Side-chain replacements in a minibinder against xanthine-guanine phosphoribosyltransferase

The target is xanthine-guanine phosphoribosyltransferase, with the sequence: MNEKYVVTWDMLQIHARKLAQRLLPAEQWKGIIAVSRGGLVPAGILARELGIRYVDTVCISSYDHDNQRDLKVLKRAEGDGEGFIVIDDLVDTGGTATAIREMYPKAHFVTIFAKPAGRPLVDDYVVDIPQNTWIEQPWDMAVTFVAPLSGK

The starting minibinder, which serves as the first template, has the sequence: QRLSPSEQDLYDFARGLAEIMVENDKLESVELLAEYVESFNFSPLAKSLIREAFGERLAEAERRAAQ

A model of the two together, with the target as the first chain:
Amino acid sequence: MNEKYVVTWDMLQIHARKLAQRLLPAEQWKGIIAVSRGGLVPAGILARELGIRYVDTVCISSYDHDNQRDLKVLKRAEGDGEGFIVIDDLVDTGGTATAIREMYPKAHFVTIFAKPAGRPLVDDYVVDIPQNTWIEQPWDMAVTFVAPLSGK
Amino acid sequence: QRLSPSEQDLYDFARGLAEIMVENDKLESVELLAEYVESFNFSPLAKSLIREAFGERLAEAERRAAQ
């Protein structure tokens, strides 16, 4: 059964706050590394909730090459992750999470949402999502405020 | 005119995160954030205001990086 899980801004903030509570005391962390791009919004919420004033990013792209899906690191924060929270919005099949674990083996890697296949690769997460469920994030939802009133 | 409530939340969030990243001289991260926010399905007004806000933060990051 394929379902769509719609995430509102309020839901995302509630979930991120639950995660932030589990990350206390905030003083133990040197900073946050957001997995670009889906992790940027959750990272900002965590930074605000925890009072953390150091946020950087890691950027990983996927592309097809000779009928294979490859991952390429376009930008990374330095170090092995010790003292850092690494955050993404979702762990699905675990390809990105595997790369994160290799780059930042000492980081505390967390997500808001986790599907079964990716769940073993994170240290914590908030919401279980079935593997075949589509997640629609609040920044992806169509806000028809500027849509033509004529219907298309 | 005005931003919708969700557009206002995004604007406030993006500005705050960009400020943190500028404080730490993370120019590439500010650029990634700006590109990401530009991809959001928001009104042209919201995108215009966000571009203005990020322009200020990006310029500040560039000045700091040049020091």
């Amino acid at each position: 059964m394929n379902e769509k899980y719609v995430v509102t801004w309020d839901m995302l903030q509630i979930h991120a706050r639950k995660l932030a509570q589990r990350l206390l005391p905030a003083e133990q962390w040197k900073g946050i590394i957001a997995v670009s791009r889906g992790g940027l919004v959750p990272a900002g919420i965590l930074a605000r909730e925890l009072g953390i004033r150091y946020v950087d990013t890691v950027c990983i792209s996927s592309y097809d090459h000779d009928n294979q899906r490859d991952l390429k690191v376009l930008k990374r924060a330095e170090g092995d992750g010790e003292g850092f929270i690494v955050i993404d919005d979702l762990v699905d099949t675990g390809g990105t999470a595997t790369a994160i674990r290799e780059m930042y083996p000492k980081a505390h890697f967390v997500t808001i949402f986790a599907k079964p296949a990716g769940r073993p690769l994170v240290d914590d997460y908030v919401v279980d999502i079935p593997q075949n469920t589509w997640i629609e994030q609040p920044w992806d939802m169509a806000v028809t405020f500027v849509a033509p009133l004529s219907g298309k | 005119q005005r931003l919708s409530p969700s557009e206002q939340d995004l604007y406030d969030f993006a500005r705050g995160l960009a400020e943190i990243m500028v404080e730490n001289d993370k120019l590439e991260s500010v650029e990634l954030l700006a590109e990401y926010v530009e991809s959001f399905n928001f009104s042209p007004l919201a995108k215009s205001l966000i571009r203005e806000a990020f322009g200020e933060r990006l310029a500040e990051a560039e000045r700091r990086a040049a020091q």

Nothing here has been measured in the laboratory; the structures and the effects on binding are all computed predictions.

The first design carries F13S and is predicted to impair binding. In the template, Phe13 on the binder's first helix rests against target Val41 and Gly44. With serine, no reliable complex emerges. Glycine leaves room on the surface of the target helix, which a ring can probably cover and a small hydroxyl cannot.

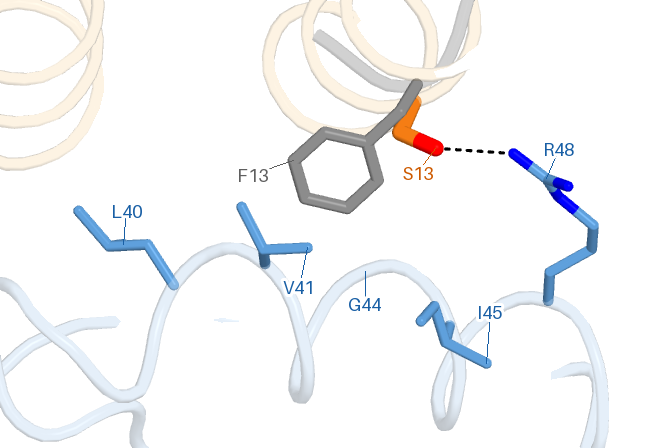
F13S is shown with the old side chain in gray, the new one in orange, and target Leu40, Val41, Gly44, Ile45 and Arg48 in blue. The close-ups each come from a single predicted structure, whose polar contacts are dashed; the text follows the consensus of the predictions, so the two can differ.

The pair L17T/S43V underperforms badly in silico. Leu17, on the first helix, lies against target Gly44 and Val55, while binder Ser43 sits in a loop with no lasting contact. The variant cannot be placed with confidence. A shorter, more polar residue on this nonpolar patch is the likelier cause, although the two replacements are not tested apart.

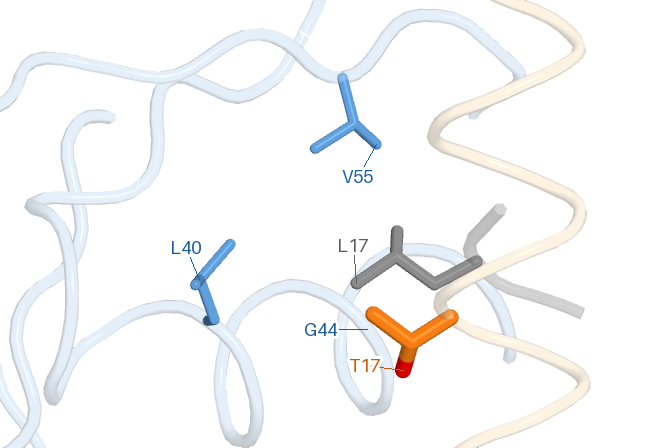
L17T is laid onto the template's pose beside target Leu40, Gly44 and Val55.

E23L is predicted to be very harmful. Glu23, late in the first helix, forms a salt bridge with target Arg53. Leucine cannot pair with that charge, and the binding mode becomes uncertain, leaving it unclear whether the missing bridge or leucine itself is responsible.

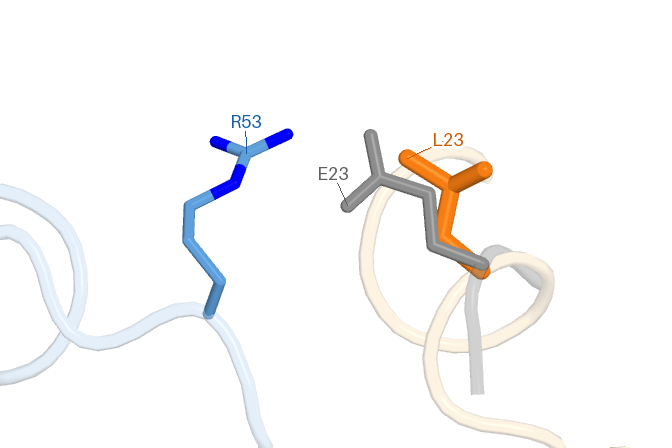
E23L is superimposed on the template's pose next to target Arg53.

With F13D, binding is predicted to be severely impaired. The ring that covers target Val41 and Gly44 is again removed, and no dependable pose results. Burying a carboxylate against a nonpolar surface is costly, which may explain why aspartate fares worse than serine.

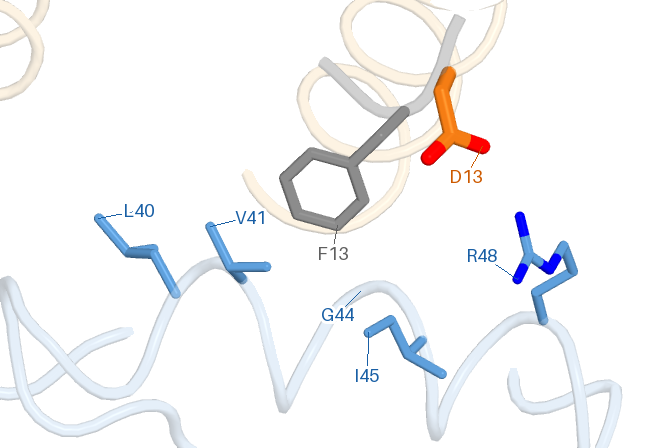
F13D is overlaid on the template's pose among target Leu40, Val41, Gly44, Ile45 and Arg48.

The replacement S29Q underperforms by a wide margin in silico. Ser29, on the second helix, hydrogen-bonds to target Asp56, Thr57 and Lys75, and also to the backbone of Thr57. Glutamine is polar too, but is probably too long to make these bonds so close to the target's strands, and the design finds no convincing position.

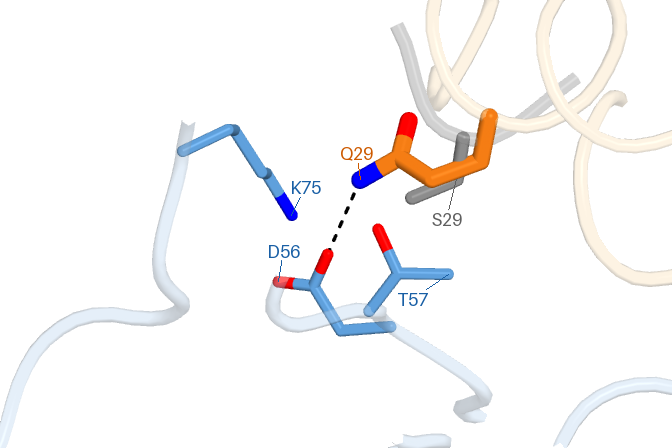
S29Q is shown with target Asp56, Thr57 and Lys75.

N41L, in the loop after the second helix, is predicted to be harmful. Binder Asn41 shares a main-chain hydrogen bond with target Trp139. Leucine could in principle keep that bond, so the contacts do not explain why the complex becomes uncertain. Asparagine may better suit the shape of the loop.

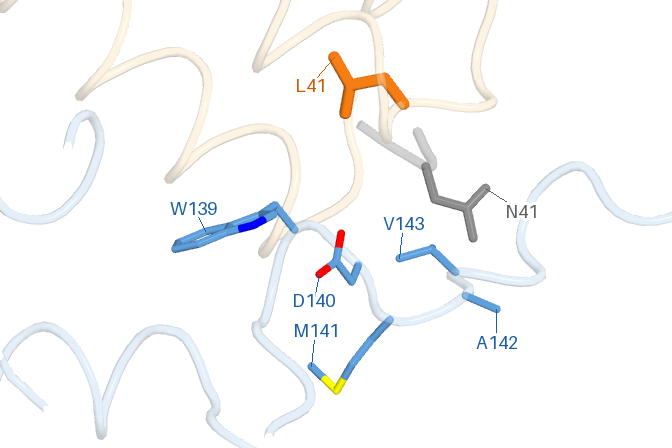
N41L is laid onto the template's pose beside target residues Trp139 to Val143.

Together, N24M/Y36A are predicted to impair binding greatly. Binder Asn24 hydrogen-bonds to the backbone of target Arg53 and leans on Tyr54 beside it. Tyr36, on the second helix, lies against target Arg37, Leu40 and Trp139 and hydrogen-bonds to the last. The design gives up both polar groups and a large ring, and has no trustworthy pose; either replacement could be responsible.

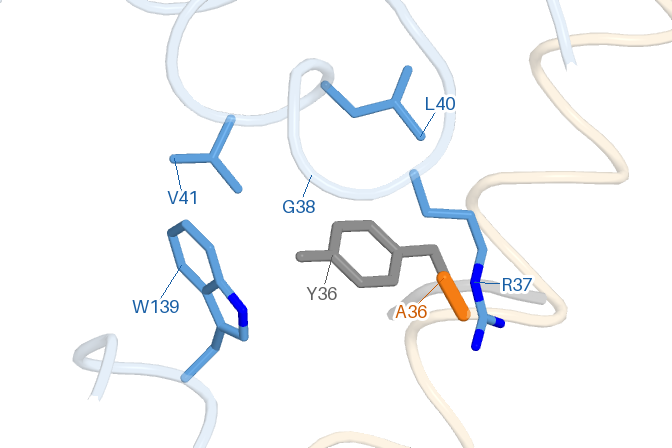
Y36A is overlaid on the template's pose with target Arg37, Leu40, Val41 and Trp139.

F42V is predicted to improve binding. Neither phenylalanine nor valine at this loop position holds a steady contact with the target at this stage, but binder Phe13 and Leu17 both gain contact with target Leu40. The effect is probably indirect, with a smaller loop residue letting the first helix settle differently. This design becomes the template.

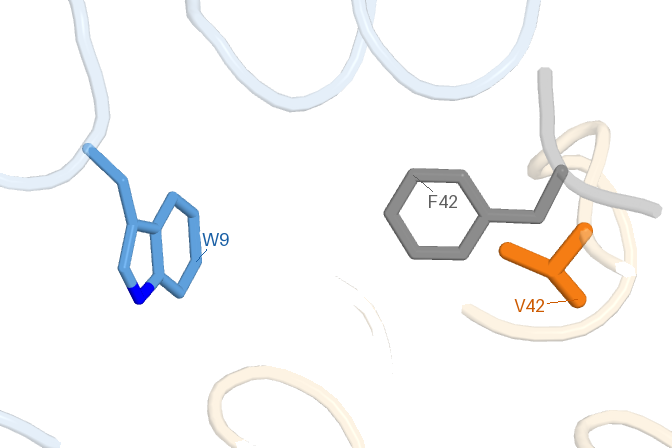
F42V is shown near target Trp9.

On that template, Y36L/P44E underperforms severely in silico. Binder Tyr36 again loses the ring that meets target Arg37, Leu40 and Trp139, while Pro44, at the start of the third helix, has no regular partner on the target. The complex is not confidently modelled. Leucine may be a poor substitute for a flat ring, but removing the proline could also disturb the helix.

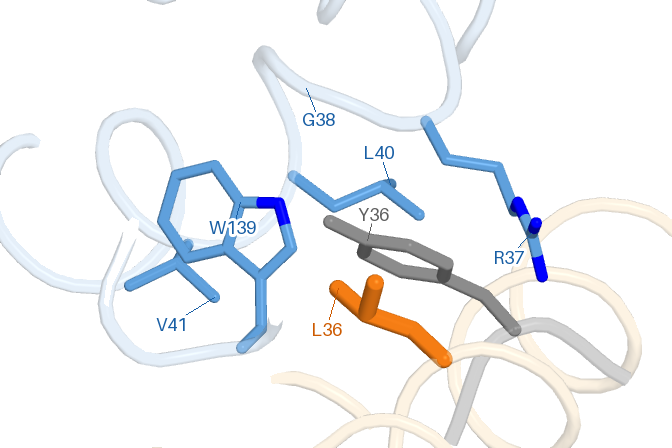
Y36L is shown with target Arg37, Leu40, Val41 and Trp139.

E23Y is predicted to be harmless, though without benefit, and is not kept. The salt bridge to target Arg53 gives way to a glancing contact, while binder Asn41 gains packing and a hydrogen bond at target Asp140, the latter to its backbone. The bridge thus appears dispensable in this template, so lost charge alone may not explain the result for leucine.

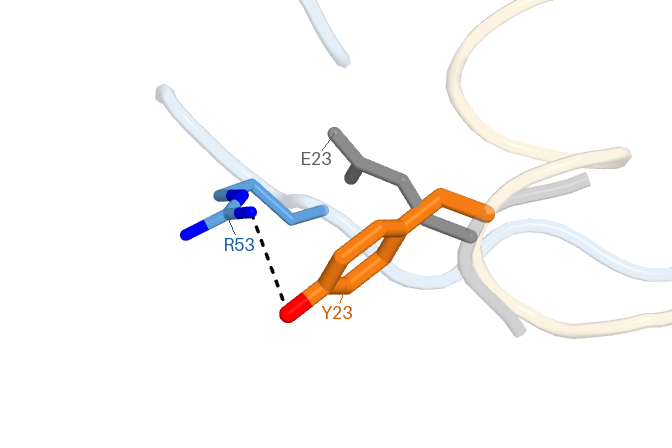
E23Y is shown beside target Arg53.

For E28I, the prediction is a large impairment of binding. Glu28, early in the second helix, lies against target Lys75, and with isoleucine the binder's placement is unresolved. A side chain branched close to the backbone may fit poorly in this turn of helix or against the lysine.

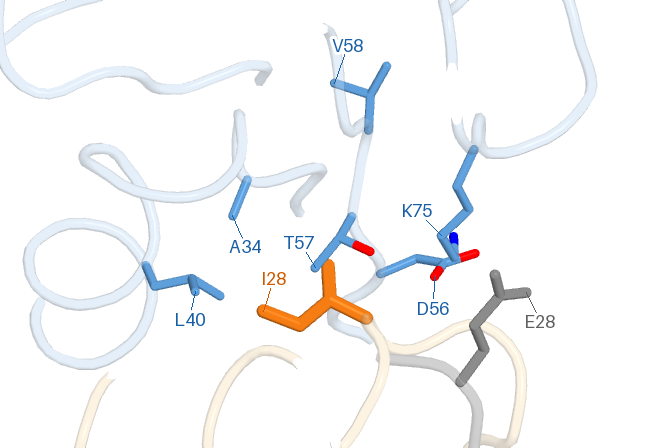
E28I is superimposed on the template's pose with target residues including Asp56, Thr57 and Lys75.

The pair A14M/Y36H strongly outperforms the template in silico. On the first helix, Met14 just reaches target Val41, whereas alanine has no steady contact. Binder His36 keeps the packing against target Arg37, Leu40 and Trp139 without the tyrosine's hydrogen bond, suggesting that a ring matters more than that bond. Binder Phe13 gains target Ile45 and Arg48, although it and Leu17 leave target Leu40, and binder Asp9 leaves target Trp9. Neither replacement can be credited alone, and both enter the template.

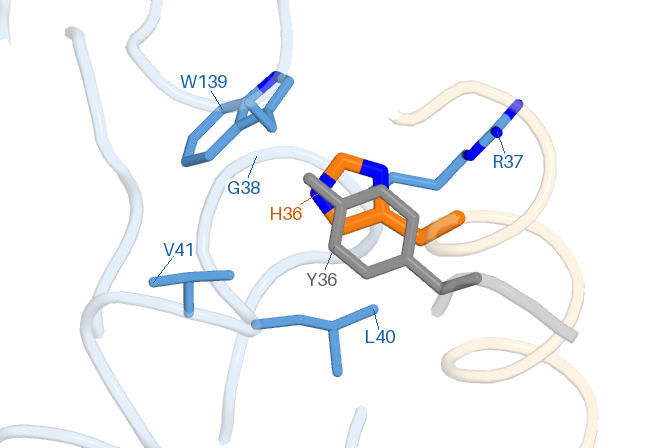
Y36H is shown among target Arg37, Leu40, Val41 and Trp139.

L33E is predicted to be highly harmful. Leu33, on the second helix, touches target Leu40. Glutamate keeps that contact and adds hydrogen bonds to target Ser36 and Thr57, but the binder shifts. The start of its first helix gains contacts with target Trp9 and Trp139, while binder Phe13 and Leu17 lose target Gly44 and binder Lys26 loses its salt bridge to target Asp56. The new bonds probably do not repay the cost of burying a charge and displacing the binder.

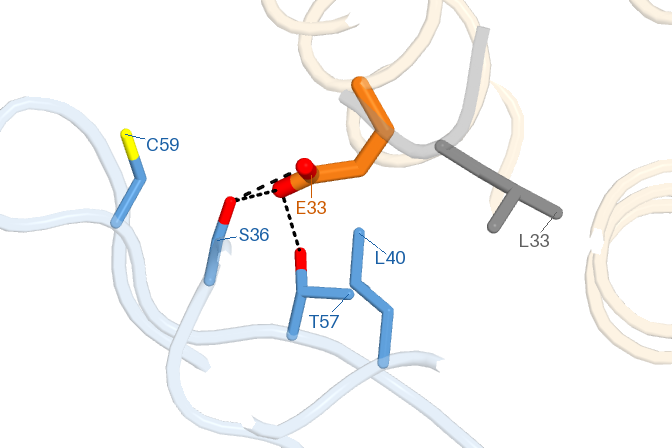
L33E is shown with target Ser36, Leu40, Thr57 and Cys59.

F54V, on the third helix, is predicted to be helpful and joins the template. Neither side chain makes a sustained contact with the target. Elsewhere, binder Asp9 and Phe13 gain target Gln13, and binder Leu10 gains target Val41. Phe13 meanwhile leaves target Val41 and Gly44, and binder Met21 leaves target Val55. Altered packing within the binder may adjust the first helix, but this exchange of contacts does not clearly explain the gain.

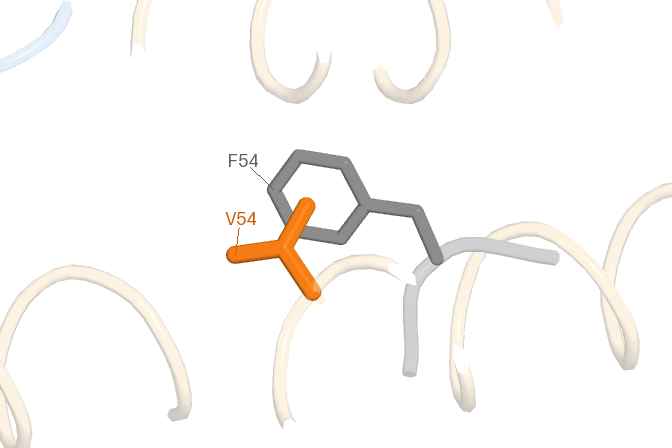
F54V is shown with no target residue near enough to be drawn.

Made on this template, F13S leaves predicted binding about the same and is not retained. The phenylalanine now meets target Gln13, Ile45 and Arg48, of which serine keeps only Ile45. However, binder Asp9 forms a salt bridge with target Arg48, binder Asp12 settles against the same arginine, and binder Leu17 regains target Leu40. These contacts may compensate, and the ring may matter less now that it no longer covers target Val41 and Gly44.

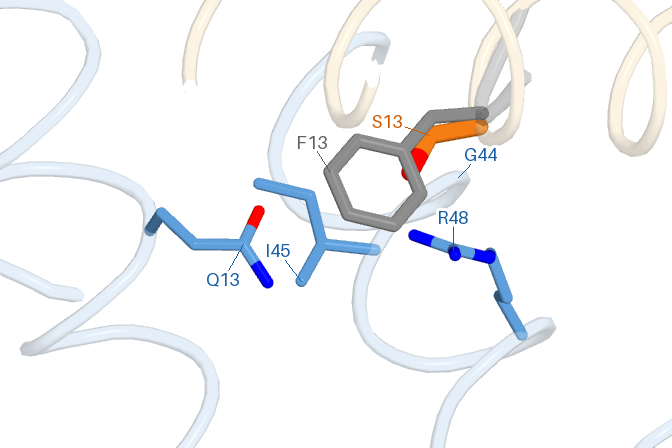
F13S is shown with target Gln13, Gly44, Ile45 and Arg48.

E28Y performs on a par with the template in silico and is set aside. Tyrosine lies against target Lys75 as glutamate does, so a negative charge seems unnecessary. The first helix gains contacts, including a salt bridge from binder Asp9 to target Arg17, and loses others. The contrast with isoleucine fits an effect of shape, although the templates differ.

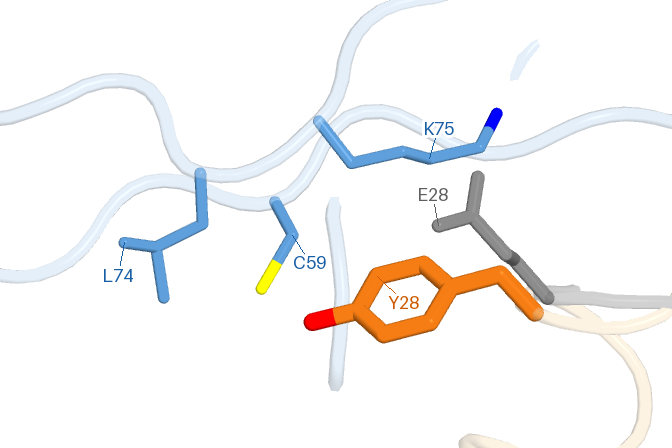
E28Y is shown beside target Cys59, Leu74 and Lys75.

L32V is predicted to be neutral, and the template stands. Leu32, on the second helix, rests on target Cys59, whereas valine only grazes target Ser36, Arg37, Leu40 and Cys59. Binder Phe13 regains target Gly44, and at target Gln13 a hydrogen bond from the binder's Ser6 backbone replaces contact with its Asp9. These changes may offset the looser fit.

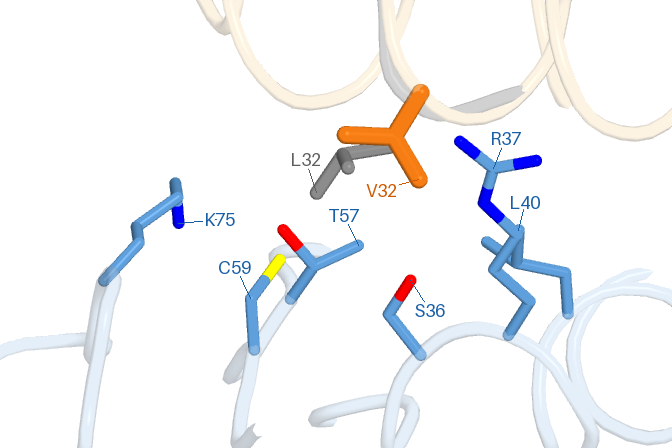
L32V is shown with target residues including Ser36, Arg37, Leu40 and Cys59.

The best design in the series is A14M/Y36H/F42V/F54V, which far outperforms the starting design in silico and has a confidently predicted interface. Its sequence is: QRLSPSEQDLYDFMRGLAEIMVENDKLESVELLAEHVESFNVSPLAKSLIREAVGERLAEAERRAAQ

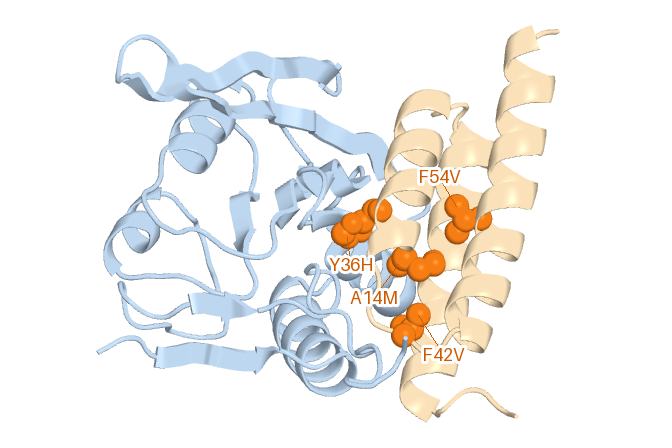
The final complex shows the target in pale blue and the binder in pale orange, with side chains that differ from the start as orange spheres.

The predictions favor a binder whose first helix presents a nonpolar face: Leu10 on target Trp9 and Val41, Met14 on target Val41, Leu17 on target Gly44 and Val55, and Ile20 along target Arg53 to Val55. Polar residues border this face, with binder Asn24, Lys26 and a small Ser29 bonding to the target stretch from Arg53 to Thr57. A ring at binder position 36 appears to suit target Arg37, Leu40 and Trp139, although it is never varied alone. Beyond it, binder residues Ser39 to Val42 together engage target Trp9, Val41, Pro138 and Trp139 in the final complex, and valine is preferred to phenylalanine at binder positions 42 and 54.

On the templates where they are tried, the binder tolerates tyrosine at 23 or 28 and valine at 32, while serine at 13 is tolerated in the best design but not in the starting one. The predictions argue against carboxylates facing nonpolar surface at binder positions 13 and 33, the longer glutamine at 29, leucine at 23 or 41, and isoleucine at 28.